A tryptophan, the second-to-last residue of the target chain, offers a broad aromatic face at a site that also includes several strands and a glycine-rich loop. The target is a phosphoribulokinase/uridine kinase domain-containing protein from Hypocreomycetidae, possibly a single domain of it, and the binder is a 63-residue minibinder. None of these binders has been made or assayed, so every structure and binding effect is a computed prediction.

Target sequence: MDQTYRSLADCILSKWEEKKAKAATANGTKNSTPRLIVAVAGPPGSGKTTIANKVVDIINSLPSKSPKTIVVSADGFHLPLAALRKLPNASEALARRGAPWTFDGHAAVSLVRKLKTSTRTQPVLAPTFDHAIKDPVSDGLLIEADVDVCILEGNYLLCDEHPWDEIADLVDDKCWD

Starting binder: SRYLLIFLALLKNREILRKYFPEELIEEFLKSSNDKKKARKAYSKMMKYFDENKNYEDFDDEQ

Computed backbone of the complex, before any changes:
């Protein structure tokens, strides 16, 4: 596992260096390099959060000029309980919380698009999920403008159903192995 | 020549995957890891299966 995390970190670092090189040759815009967005997908209990955190720790522990890297969890995009209770099928929605349609997939796509297309002059706010109250917290995460790499982790990031299918087209990806 | 950087922790533990998924879905995903579109479809089948069986397991048969 440690070698797997290191291999992923090395891949991300290599991709970041490619992005920097391309941005440097694009007539020297004052904007920083566009962010690198990496997706880690898996069902609940798959270890995707552990993988994301281990990879971030490796990248951020490097002594110099490493990209500033953070984890962004899709858990923040749970529909609030209050919103589920307003649905025509509220009993089913509450019973099946965690299903893809009980998340705000459109908001998740909107965040990823914003992070990818940003001129990186202002921070980006994202929701988080508070496990003590079992509900999202609006604007619970501030993604600073100097964050270079976002590791997005979530259950449905690779799914081909709308709106989740738009995320796979937005993330920077390579097949490992 | 296109590559997909998506990591599924369960791919490293085949025995855990068997607890949640039929072998056919596991094999389909593993064989598609080099093709982004095939991998997305295989993953979606796995997640649909997981969601449908979680919902089925959440049904109390009232008995």
């Amino acid at each position: 596992m440690d070698q797997t995390y290191r291999s992923l970190a090395d891949c991300i670092l290599s991709k970041w260096e490619e992005k920097k090189a391309k941005a440097a040759t694009a007539n020297g815009t004052k904007n920083s390099t566009p962010r690198l967005i990496v997706a880690v997908a898996g069902p609940p209990g798959s270890g995707k959060t552990t993988i994301a955190n281990k990879v971030v720790d490796i990248i951020n522990s490097l002594p110099s000029k490493s990209p500033k890297t953070i984890v962004v969890s899709a858990d923040g995009f749970h529909l609030p309980l209050a919103a589920l209770r307003k649905l025509p099928n509220a009993s089913e929605a509450l019973a099946r919380r965690g299903a893809p349609w009980t998340f705000d997939g459109h908001a998740a796509v909107s965040l990823v698009r914003k992070l990818k297309t940003s001129t990186r002059t202002q921070p980006v706010l994202a929701p988080t999920f508070d496990h003590a109250i079992k509900d999202p917290v609006s604007d619970g995460l501030l993604i600073e403008a100097d964050v270079d790499v976002c590791i997005l982790e979530g259950n449905y990031l690779l799914c081909d159903e709308h709106p989740w299918d738009e995320i796979a087209d937005l993330v920077d990806d390579k097949c490992w192995d | 020549s296109r590559y997909l950087l998506i990591f599924l922790a369960l791919l490293k533990n085949r025995e855990i995957l068997r607890k949640y998924f039929p072998e056919e879905l596991i094999e389909e995903f593993l064989k598609s890891s080099n093709d982004k579109k095939k991998a997305r479809k295989a993953y979606s089948k796995m997640m649909k299966y997981f969601d449908e069986n979680k919902n089925y397991e959440d049904f109390d048969d009232e008995q």

At the start, the binder's opening loop lies along target V38 and A39, and its first helix meets target A41, P43 and S46. Its third helix runs from target A168 past L158 to P44. Each round mutates the best design so far and is compared with it.

What happens with L4I and F7M in the opening loop and K36R in the third helix? Predicted binding is about the same, so the starting design stays. Binder L4 gives up a marginal touch on target W176, and M7 lacks the contact F7 makes with target L8. Binder R36, positive like lysine, preserves the salt bridge to target D173 and the hydrogen bond to the A168 backbone.

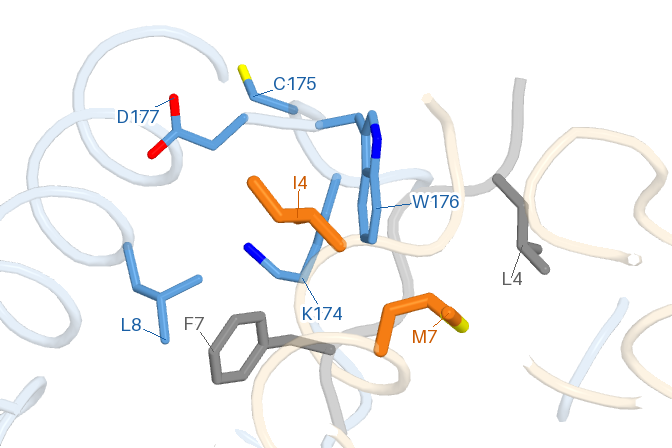
L4I and F7M near target L8 and W176, with old side chains gray, new ones orange and target residues blue. Dashes in these pictures mark polar contacts in a single prediction; a bond that most other predictions lack is treated as absent in the text.

How does L4V fare alone? Again the prediction hardly moves, and the mutation is dropped. Leucine only grazes target W176 and valine finds no steady partner, which suggests that this side chain contributes little.

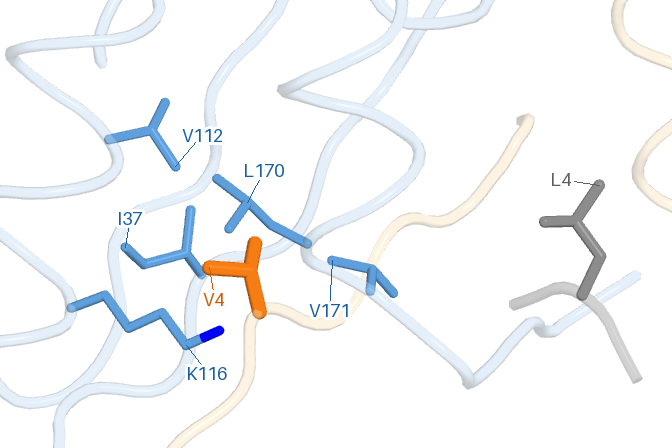
L4V, with target I37, L170 and V171.

What about L8A, A9P and I16K, all in the first helix? They bring a predicted gain and are carried forward. The pose shifts, and binder residue 8 trades leucine's packing on target A41 for a backbone hydrogen bond to it, plus contacts with S46 and K48. Binder P9 settles against target I51, which alanine only brushed, while position 16 has no steady contact before or after. A smaller residue 8 may let the backbone approach, and proline suits a helix's first turn, but the credit cannot be divided.

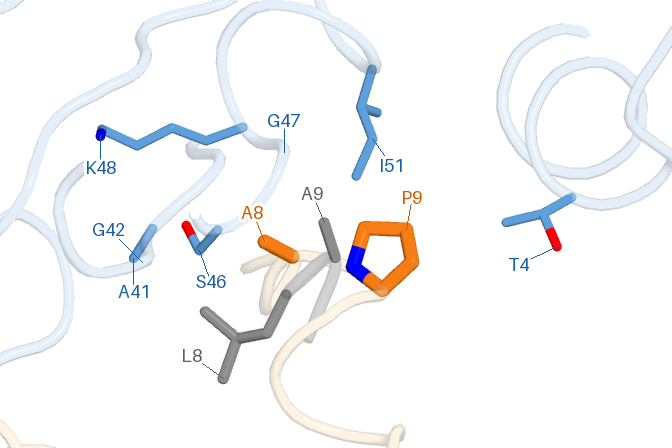
L8A and A9P among target A41, S46, K48 and I51.

What follows from I6F in the opening loop, P9S in the first helix and F50I in the third? The result is a predicted loss, with no reliable pose. Beforehand, binder I6 pairs its backbone with target A39 and A41, P9 rests on target I51, and F50 covers target P43 and P44. Disturbing any of these could be responsible.

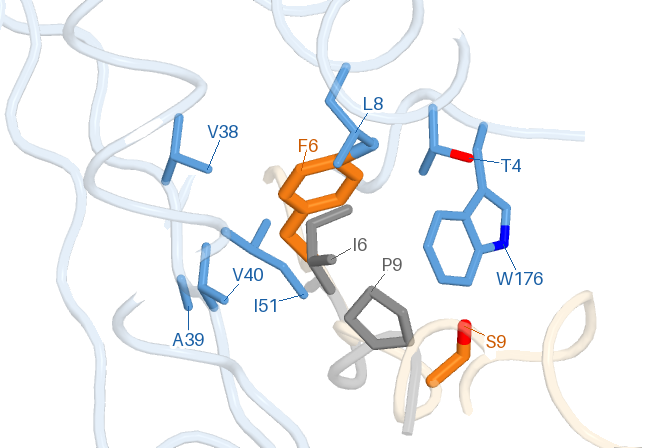
I6F and P9S, with target A39, V40, I51 and W176.

How does the third helix take R40M? This single mutation gives a predicted gain and is kept. Arginine hydrogen-bonds to the backbone of target L158 and C159. Methionine gives up those bonds and packs against target L158, while still touching D160 and A168. A flexible, uncharged side chain probably suits the nonpolar surface of that leucine and alanine better.

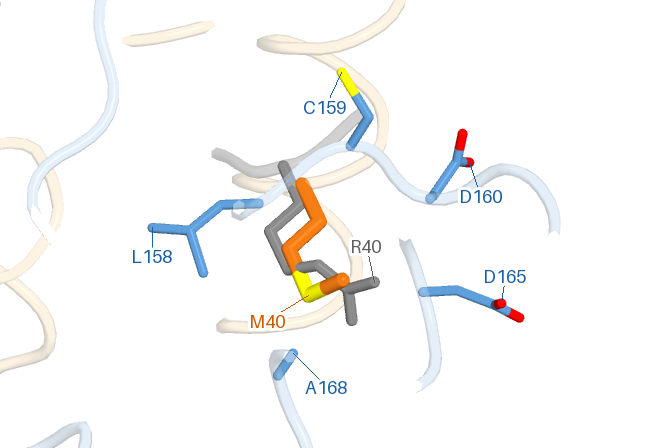
R40M beside target L158, D160 and A168.

What comes of R2F near the N-terminus, with M40N and D51L in the third helix? A predicted loss rules the set out. In a shifted pose, binder F2 has neither arginine's salt bridge to target D177 nor its contact with W176. The short, polar N40 scarcely reaches methionine's partners, while L51 touches target A99 and P100 just as aspartate does. The first two mutations are the likelier causes.

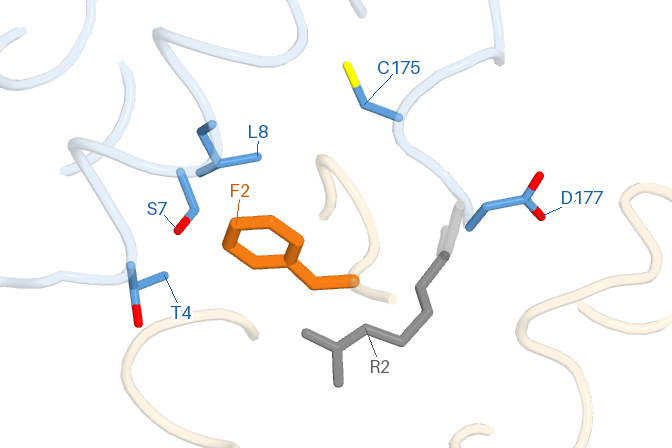
R2F, with target C175 and D177.

And I6R, P9K and F50Y, spread over the opening loop and both interface helices? These also give a predicted loss. The pose moves, and binder R6 touches target C175 instead of bonding to the A41 backbone. Binder K9 still meets target I51, but Y50 keeps only target P44 and lets go of P43. Lost backbone pairing may outweigh a new salt bridge from binder K12 to target D2.

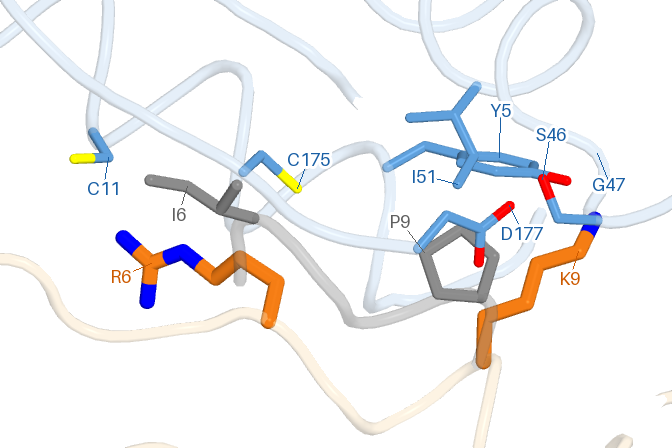
I6R and P9K near target I51 and C175.

Where do L5I in the opening loop, S44P in the third helix and K54Q just beyond it lead? They lead to a large predicted loss, and the complex cannot be modelled with confidence. Beforehand, binder L5 touches target L8, K54 has no steady partner, and S44 hydrogen-bonds to both the side chain and backbone of target D160. Proline lacks serine's hydroxyl and tends to break a helix from within, making S44P a plausible but unproven cause.

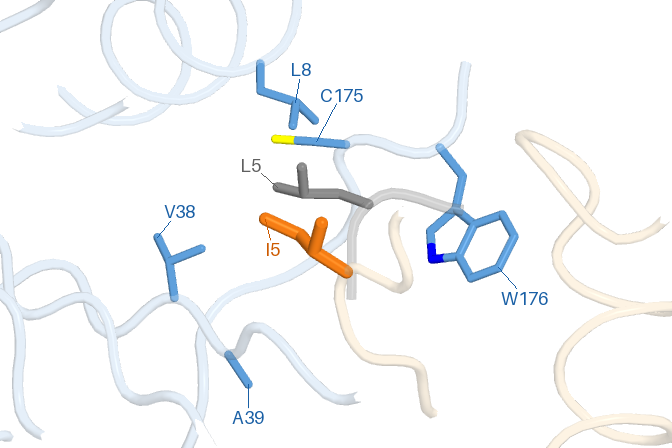
L5I, with target L8, V38 and W176.

What do I6Y in the opening loop and M40K in the third helix do? The predicted loss is large, again without a trustworthy pose. Tyrosine may crowd the backbone bond between binder residue 6 and target A41. Lysine returns a charge to the spot where uncharged methionine sits against target L158 and A168.

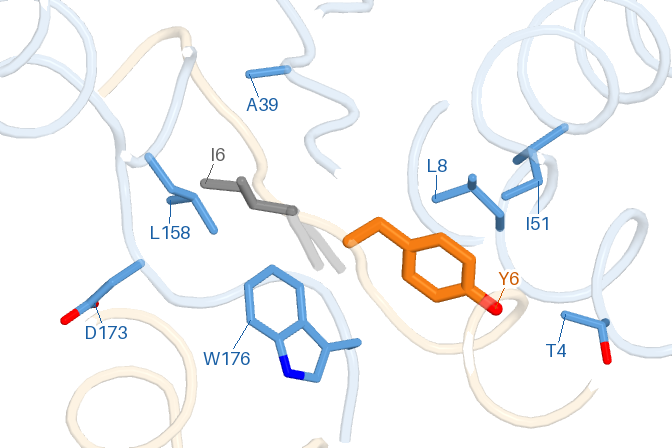
I6Y, with target A39, L158 and W176.

How about I6G, along with K54F and E57A in the binder's tail? This set yields a large predicted gain and becomes the best design so far. Binder G6 holds the backbone bond to target A41 as the pose shifts, bringing binder F7 onto target G42 and P43 and binder A8 onto target I51. Binder F54 makes a backbone hydrogen bond to target R96, where lysine had no steady contact, and position 57 stays unengaged. Glycine may let the loop fit more closely, though its effect is not isolated.

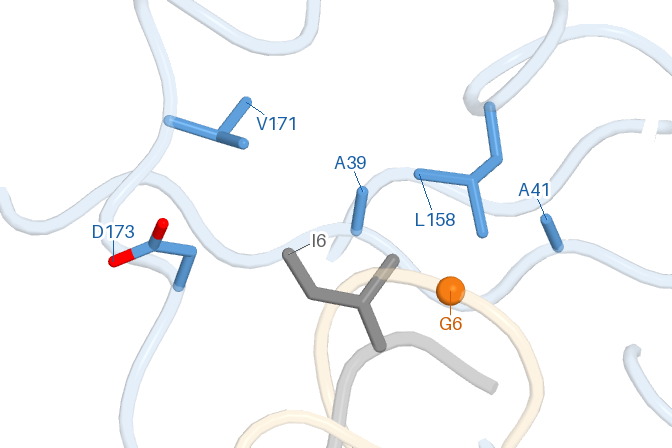
I6G beside target A39, A41 and L158.

What is the effect of G6H, P9A and, in the tail, N55S? It is a predicted loss. Binder H6 bonds to the backbone of target A39 instead of A41 and leans on L158, while the contacts just gained by binder F7 and A8 disappear. Binder A9 retains target K48 but loses proline's contacts with S46 and I51. Position 55 skims target R96 either way, so the first two mutations look more important.

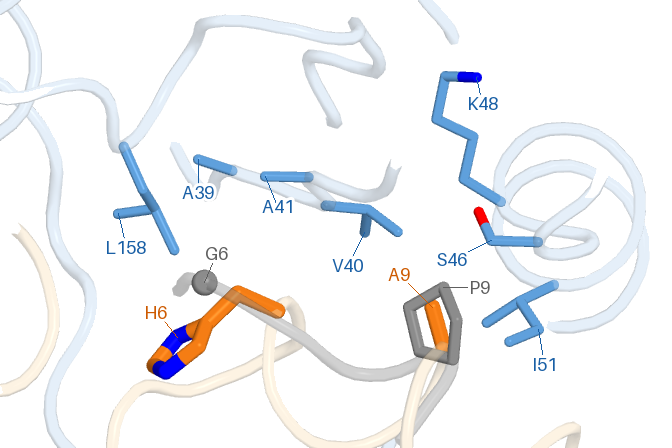
G6H and P9A among target A39, A41, K48 and I51.

Does it matter if the opening loop takes both L4I and L5I? It does, with a predicted loss. Binder residue 4 moves from the edge of target W176 to L158, and residue 5 loses its light touch on target A39 and V40. As the pose shifts, binder P9 leaves target S46 and K48. Isoleucine branches close to the backbone, which may alter the loop's path.

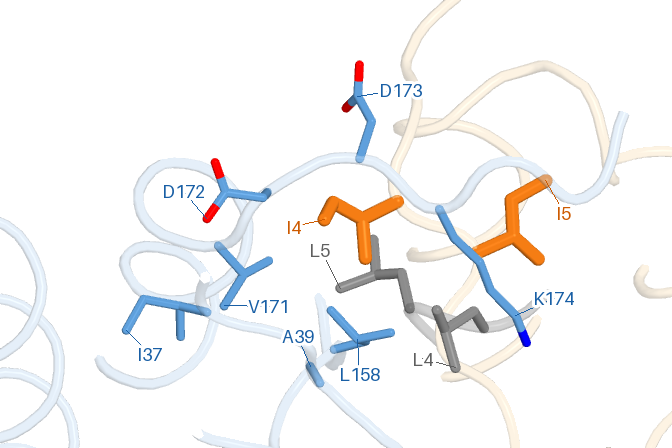
L4I and L5I, with target A39, L158 and K174.

What do S1R at the N-terminus and L11I in the first helix bring? They earn a predicted gain and are carried forward. Binder I11 packs on target W176, which leucine only grazed, while R1 merely brushes W176 and D177. Binder Y3 and L5 gain backbone hydrogen bonds to target W176 and K174 respectively, and L5 reaches target I12. This closer pairing with the target's end may outweigh the contacts that binder F7 and A8 give up.

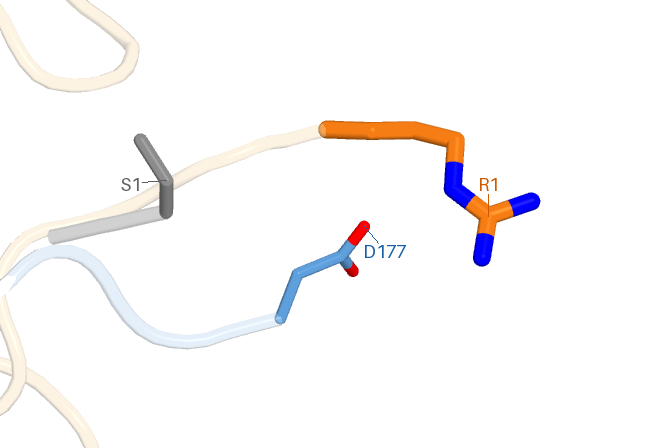
S1R, with target D177.

How does the design respond to R2Y, F21Y after the first helix and Y56M in the tail? A large predicted loss follows. Binder Y2 rests on target W176, which arginine hardly reached, and Y21 keeps phenylalanine's contact with target P43. Binder Y56, however, lies along target R96 to A99 and hydrogen-bonds to target Y156, whereas M56 touches only P44 and G98. Losing that ring and hydroxyl may be costly, although the bond from binder L5 to target K174 also goes.

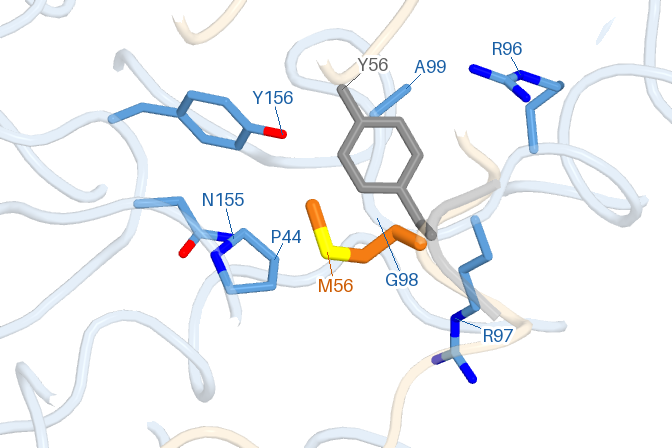
Y56M among target P44, R96, G98 and Y156.

What does F59Y do to the tail? The added hydroxyl produces a predicted loss. Both rings sit on target P44, so the local contacts do not explain it. Far away, binder Y3 and L5 lose their backbone bonds to target W176 and K174, and binder I11 leaves W176.

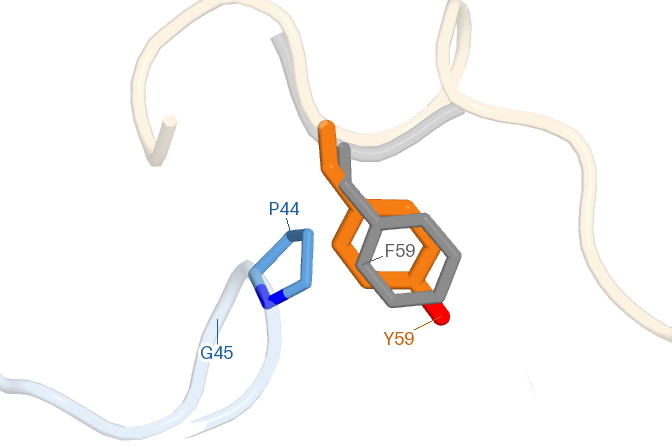
F59Y beside target P44 and G45.

What about A8G in the first helix, F21M after it and F59P in the tail? Together they cause a large predicted loss. Binder G8 lacks alanine's contacts with target L8 and W176, and glycine may also loosen the helix. Binder M21 still meets target P43, but residue 59 leaves target P44 for H78 and F129. The individual effects cannot be separated.

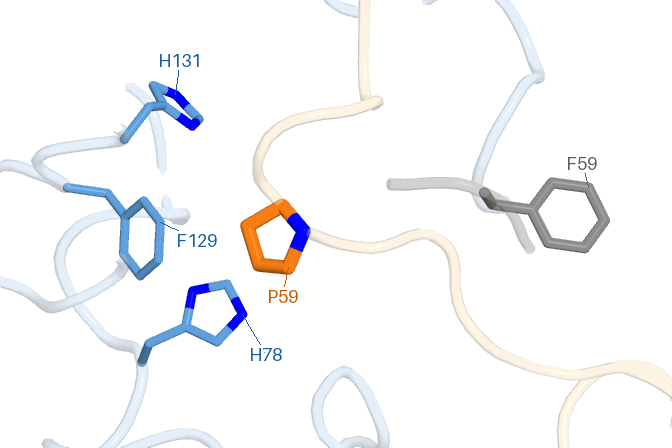
F59P, with target H78, F129 and H131.

How do K16R in the first helix, Y43S in the third and F59A in the tail fare? The outcome is a large predicted loss, with a shifted pose. Binder Y43 packs on target A41, G42, P43 and C159 and hydrogen-bonds to the G42 and N155 backbone, whereas little S43 only skims target L158. Binder R16 loses lysine's bond to the target G45 backbone, and A59 scarcely reaches target P44. The space left by tyrosine is probably the greatest cost.

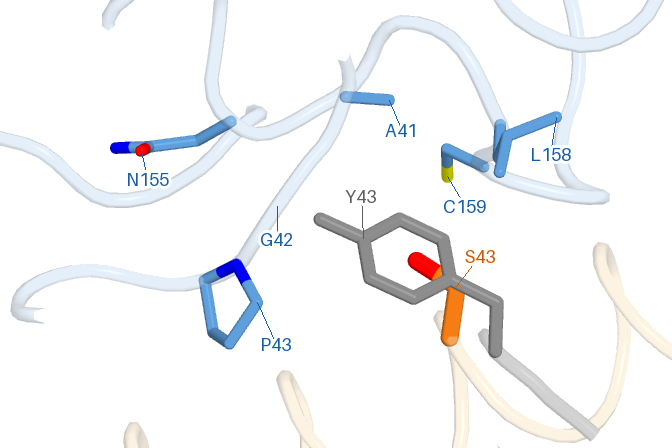
Y43S among target G42, P43, N155 and C159.

What results from K12F in the first helix, F21L after it and M40H in the third? They give a predicted loss. Binder F12 adds target L8 and W176 to lysine's partners T4, Y5 and I51, but L21 loses phenylalanine's hold on target P43. Binder H40 bonds to the target L158 backbone and drops methionine's contact with D160. The extra aromatic packing apparently does not make up for the other changes.

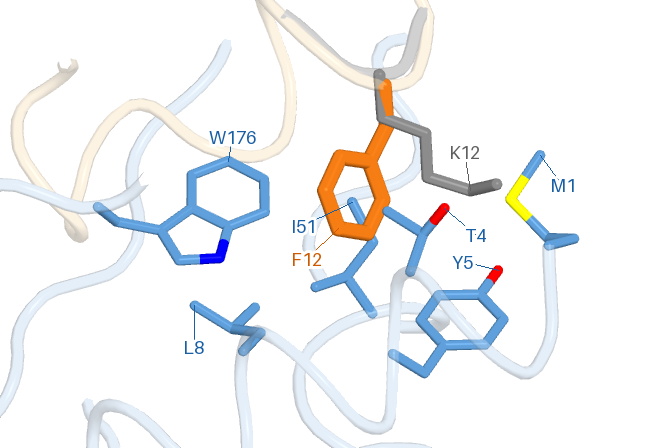
K12F near target T4, Y5, I51 and W176.

The best design overall is the one from the S1R and L11I round, which also carries I6G, L8A, A9P, I16K, R40M, K54F and E57A. It shows a large predicted gain over the start, with a confidently modelled interface.

Final binder: RRYLLGFAPLIKNREKLRKYFPEELIEEFLKSSNDKKKAMKAYSKMMKYFDENFNYADFDDEQ

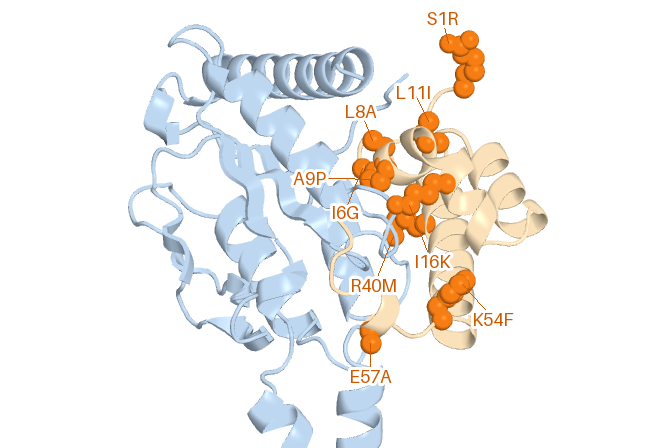
The final complex, with the target pale blue, the binder pale orange and side chains that differ from the start as orange spheres.

The predictions favor a binder whose opening loop pairs backbone to backbone with target A41, K174 and W176. They favor glycine at binder position 6, alanine at 8 and proline at 9, with leucine at 5 and isoleucine at 11 against nonpolar target residues. These preferences come from grouped mutations and remain tentative.

In the binder's third helix, the best-isolated preference is methionine over arginine at 40, against target L158 and A168. The modelled interface also relies on a positive residue at 36 for target D173, a serine hydroxyl at 44 for target D160, and tyrosines at 43 and 56, which combine packing with hydrogen bonds. Binder phenylalanines at 21, 50 and 59 cover target P43 and P44.

The predictions argue against bulky replacements at binder position 6, polar or charged residues at 40, proline within the third helix, smaller substitutes for the tyrosines, and even an added hydroxyl at 59.